User: The target is nurse shark liver fatty acid-binding protein: VEAFLGSWKLQKSHNFDEYMKNLDVSLAQRKVATTVKPKTIISLDGDVITIKTESTFKSTNIQFKLAEEFDETTADNRTTKTTVKLENGKLVQTQRWDGKETTLVRELQDGKLILTCTMGDVVCTREYVREQ

The starting nanobody is: EVQLVESGGGLVQPGGSLRLSCAASGFTFRTSDGIGWVRRAPGKGEELVAYIWPSEGVTWYADSVKGRFTISADISKNTAYLQMNSLRVEDTAVYYCARGKSDGDTNGQLEYWGQGTLVTVSS

Where do they meet?

Model: Numbering runs sequentially along each chain. From the binder's CDR2, W53, V58 and W60 cover a patch formed by target A28, K31, V32 and F57, while E56 makes a salt bridge with target K31. Framework L48 hydrogen-bonds to the backbone of target T56, and CDR3 to that of target Q11, S13 and T35. All structures and binding effects here are computed, not measured, and may be mistaken.

User: How does a variant with E to W at position 56 and Q to H at position 109 bind?

Model: It is predicted to bind more weakly than the start, which remains the reference, meaning the best design so far. Tryptophan cannot keep the salt bridge to target K31. Q109 in CDR3 makes a backbone bond with target T35, but the variant's placement is too uncertain to tell whether H109 does.

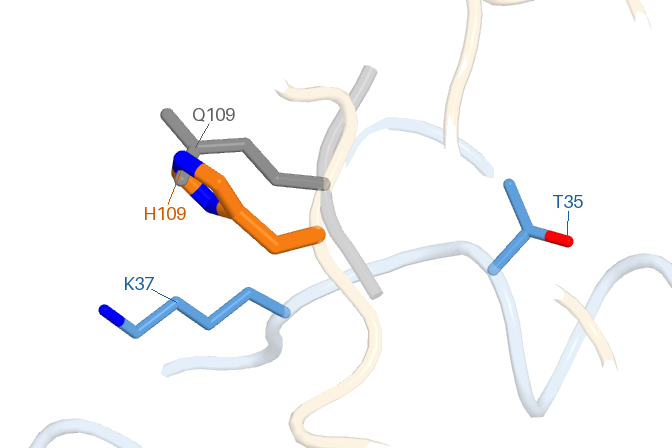
Q to H at position 109 near target T35 and K37, with the old side chain gray, the new one orange and target residues blue. These views use one predicted model apiece and draw its polar contacts as dashes; a bond that most other predictions lack is treated as absent in the text.

User: Do T to G at position 106 and L to Q at position 110 bring a gain in binding?

Model: Yes, a large predicted gain, and this becomes the reference. In CDR3, T106 has no stable contact, whereas G106 grazes target L10, S13, F16, T34 and R126. Position 110 stays in light contact, and binder L48, V58 and W60 add packing on target F57, L27 and Q29, respectively. Glycine may let the loop settle closer, though neither replacement is tested alone.

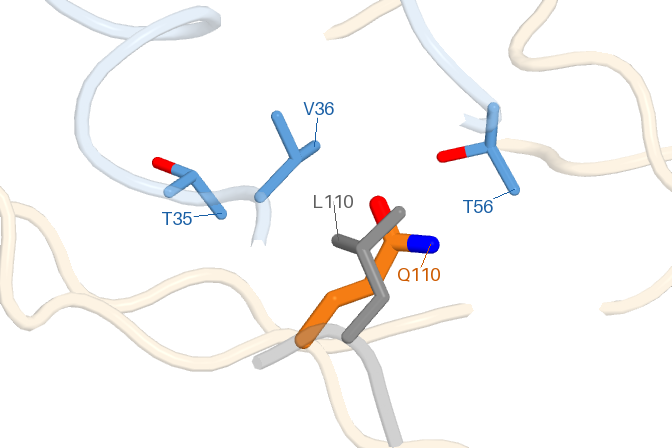
L to Q at position 110, with target T35, V36 and T56.

User: Do W to I at position 53 and N to G at position 107 make the binder stick better?

Model: No, predicted binding is much worse. In the reference, W53 lies against target K31 and V32, and N107 hydrogen-bonds to the backbone of target S13. Smaller residues probably give up this support, but the variant has no reliable structure to confirm it.

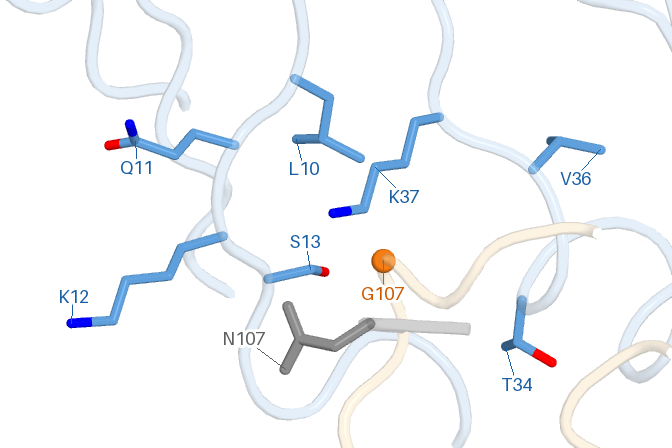
N to G at position 107, with target residues including Q11, K12 and S13.

User: Could W to V at position 53 and E to W at position 56 cost some grip?

Model: Yes, the modelled grip loosens greatly. No dependable binding arrangement emerges. Both original CDR2 residues engage target K31, so losing the aromatic ring and the negative charge together is a plausible cause.

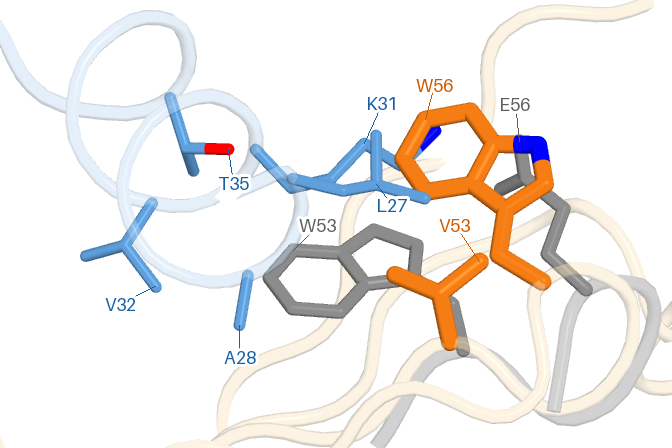
W to V at position 53 and E to W at position 56, overlaid on the reference pose near target K31 and V32.

User: How does S to G at position 32 with G to S at position 100 compare?

Model: It is expected to bind far more weakly. S32 in CDR1 only brushes target K31, as G100 in CDR3 does target T35, and the variant cannot be placed with confidence. Such faint contacts do not explain the drop.

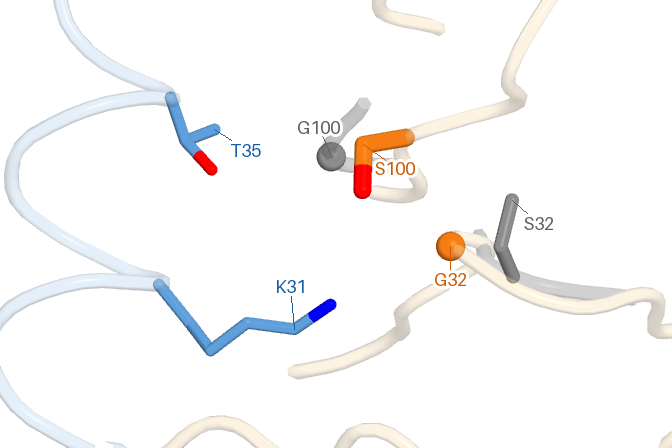
S to G at position 32 and G to S at position 100, with target K31 and T35.

User: Is N to D at position 107 with G to P at position 108 a gain-of-binding variant?

Model: No, it loses predicted binding. N107 and G108 hydrogen-bond to the backbone of target S13 and T34, whereas D107 merely rests against target K12, and P108 against target L10 and K37. Proline lacks an amide hydrogen and restricts the backbone, which may disturb CDR3's fit.

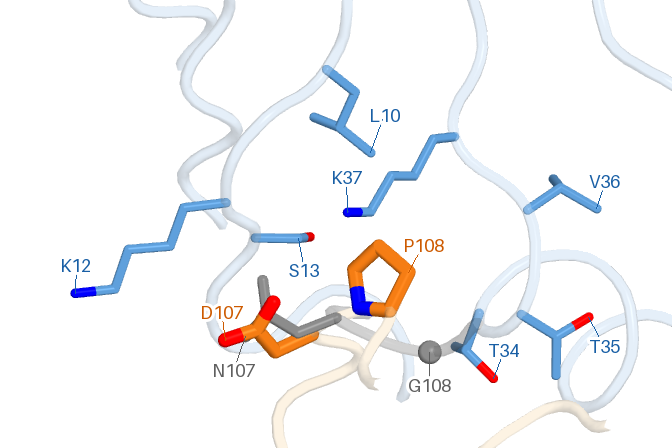
N to D at position 107 and G to P at position 108, with target K12, S13, T34 and their neighbours.

User: Does binding improve with G to K at position 106 and G to A at position 108?

Model: No, it is predicted to get much worse. K106 loses glycine's light contacts, A108 loses the backbone bond to target T34, and binder G104 lets go of target D17. The loop may have little room for added side chains.

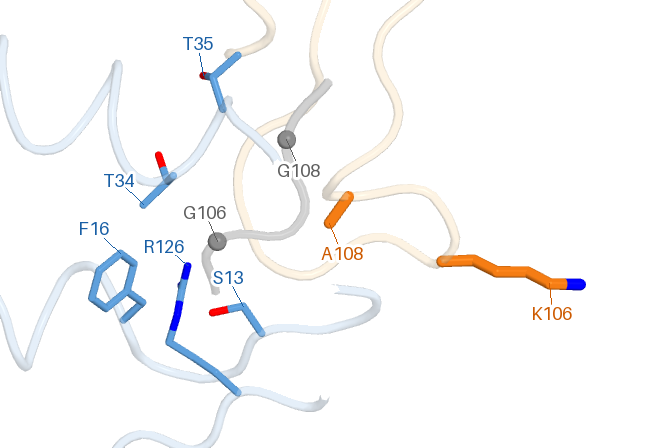
G to K at position 106 and G to A at position 108, near target S13, F16 and T34.

User: Could E to R at position 56 and S to R at position 102 loosen the hold?

Model: Yes, the computed hold is far looser. E56 pairs with target K31, and S102 in CDR3 hydrogen-bonds to that same lysine. Arginines would likely repel it, although their actual placement is unresolved.

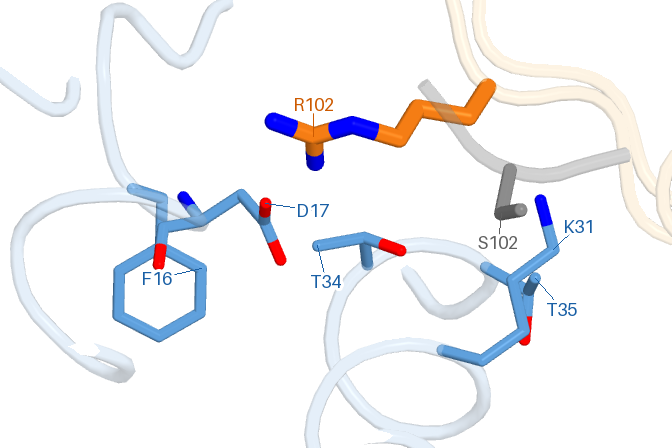
S to R at position 102, near target D17, K31 and T34.

User: How does S to R at position 102 fare alongside G to Y at position 106?

Model: It is predicted to bind more weakly than the reference. R102 puts a positive charge beside target K31 where serine offers a hydrogen bond, and Y106 finds no lasting contact. CDR3 also loses bonds to target S13 and D17, so both repulsion and bulk may matter.

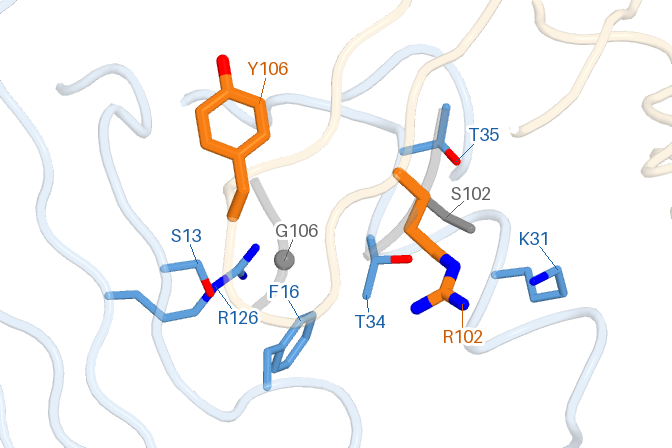
S to R at position 102 and G to Y at position 106, near target S13, F16 and K31.

User: Do S to D at position 32 and V to I at position 58 count as a gain?

Model: No, predicted binding is about the same, so the reference stays. D32 gives up only a faint touch on target K31. I58 sits against target L27 and A28 as valine does, consistent with their similar branched, nonpolar side chains.

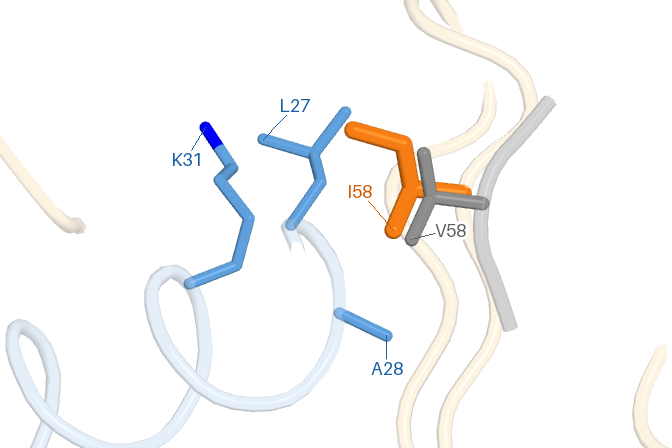
V to I at position 58, with target L27, A28 and K31.

User: Do T to G at position 59 and G to I at position 106 help the binder stick?

Model: No, modelled binding is far worse. Position 59 in CDR2 grazes target A28 either way. I106 makes a backbone bond with target S13, but the binder loses its G104 bond to target D17 and some packing on target Q29 and F57, suggesting a shifted fit.

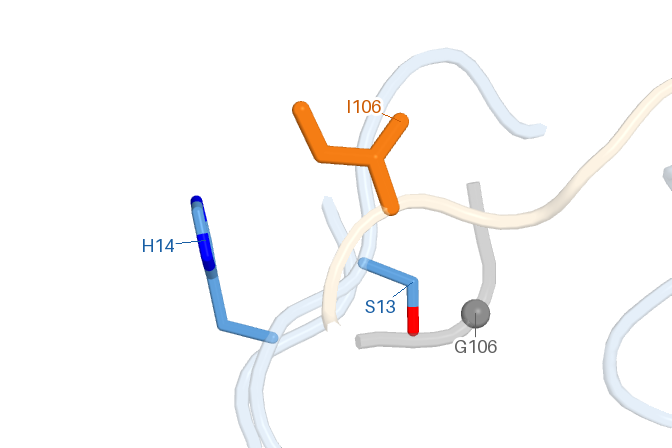
G to I at position 106 near target S13 and H14, with the old binder overlaid on the new pose.

User: Could G to Q at position 108 and Q to E at position 110 weaken the grip?

Model: Yes, the predicted grip loosens. Q108 keeps the backbone bond to target T34 and adds a bond to target T35, while position 110 moves its light contact to target K37. However, binder S102 and G104 lose their bonds to target K31 and D17, which may outweigh the additions.

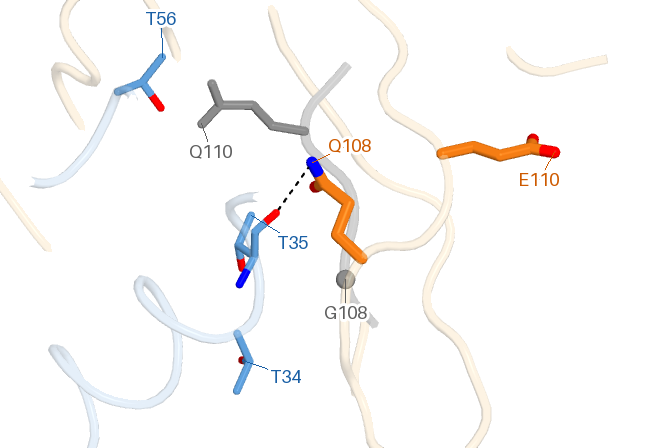
G to Q at position 108 and Q to E at position 110, with target T34, T35 and T56.

User: Describe binding with S to Q at position 102 and G to L at position 106.

Model: It is expected to be much weaker. Q102 loses the hydrogen bond to target K31. L106 engages target L10, Q11 and K37, but backbone bonds to target D17 and T56 disappear, so the new contacts seem to come with a displaced binder.

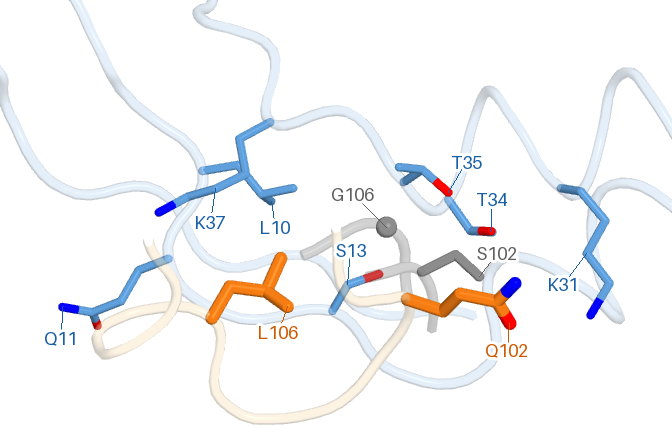
S to Q at position 102 and G to L at position 106 near target Q11, K31 and K37, with the old binder overlaid on the new pose.

User: Is there a gain from D to T at position 105 and Q to L at position 109?

Model: No, there is a large predicted loss. D105 hydrogen-bonds along target S13, H14, N15 and F16, whereas T105 only skims target S13 and T34. L109 trades the backbone bond to target T35 for packing on target T35 and V36, apparently poor compensation for the lost polar network.

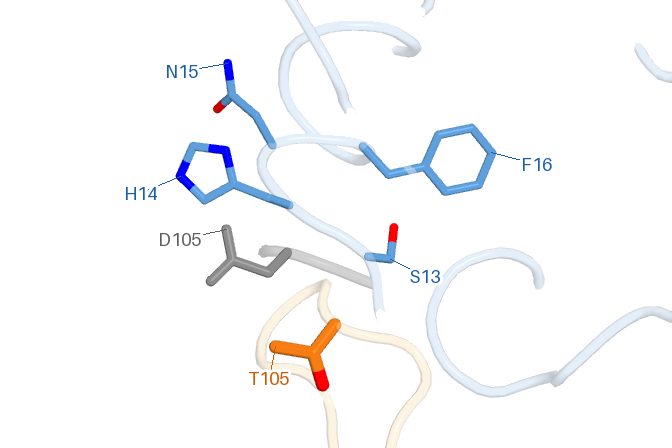
D to T at position 105, with target S13, H14, N15 and F16.

User: Does it stick better with V to F at position 58 and Q to R at position 110?

Model: No, computed binding is much worse. F58 keeps contact with target L27 but loses target A28, perhaps because the ring is too large. R110 gains a hydrogen bond to target T56, while binder S102 loses its bond to target K31.

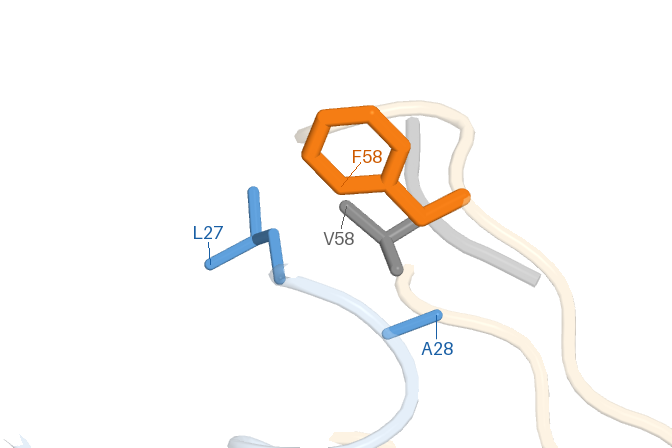
V to F at position 58, with target L27 and A28.

User: Could S to D at position 102 and G to A at position 104 cost some grip?

Model: No, the predicted grip tightens, and this becomes the reference. D102 turns the hydrogen bond with target K31 into a salt bridge. A104 keeps the backbone bonds to target F16 and D17, and binder D103 gains one with target T34. Charge pairing is a likely reason, though the replacements are not separated.

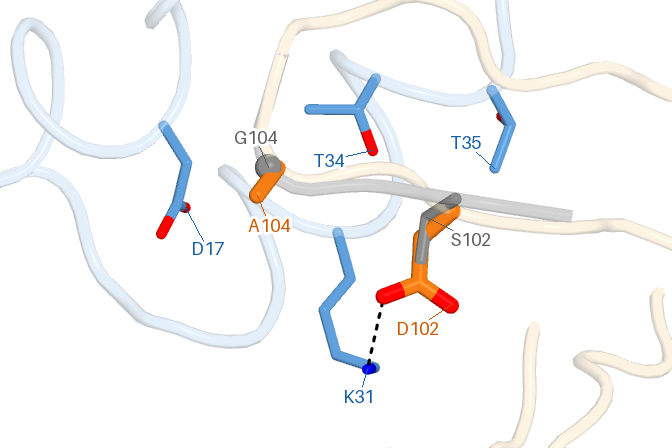
S to D at position 102 and G to A at position 104, near target D17, K31 and T34.

User: How does Y to H at position 51 with A to R at position 104 compare?

Model: It is predicted to bind more tightly and becomes the reference. In CDR2, H51 touches target V32 more lightly than tyrosine does. R104 keeps the backbone bond to target D17 but not to target F16. These contacts do not explain the gain; arginine might be drawn to the acidic D17, but no salt bridge appears.

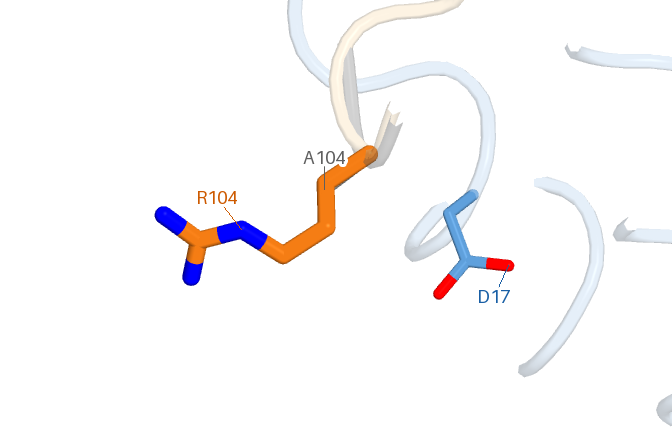
A to R at position 104, with target D17.

User: Which design is best overall?

Model: That last variant, predicted to bind far better than the start: EVQLVESGGGLVQPGGSLRLSCAASGFTFRTSDGIGWVRRAPGKGEELVAHIWPSEGVTWYADSVKGRFTISADISKNTAYLQMNSLRVEDTAVYYCARGKDDRDGNGQQEYWGQGTLVTVSS

It carries the replacements H51, D102, R104, G106 and Q110, and its interface is modelled with confidence.

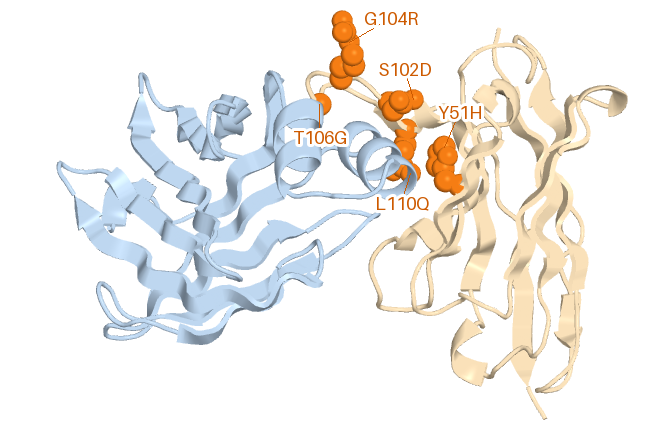
The whole final complex, with the target pale blue, the binder pale orange and side chains that differ from the start as orange spheres.

User: What does this target want from a binder?

Model: The predictions favor acidic binder residues, E56 and D102, around target K31. They favor aromatic W53 and W60 against target V32, with valine or isoleucine at position 58 beside target A28. In CDR3, they favor hydrogen bonding from D105 and N107 to the target's S13 to F16 stretch, glycines at 106 and 108, and backbone bonds to target D17, T34 and T35. Framework L48 holds target T56.

They disfavor positive charge near target K31, a smaller residue at 53, a ring at 58 and added bulk at 106 or 108, even when new contacts form. Because the replacements come in pairs, each of these preferences remains an inference.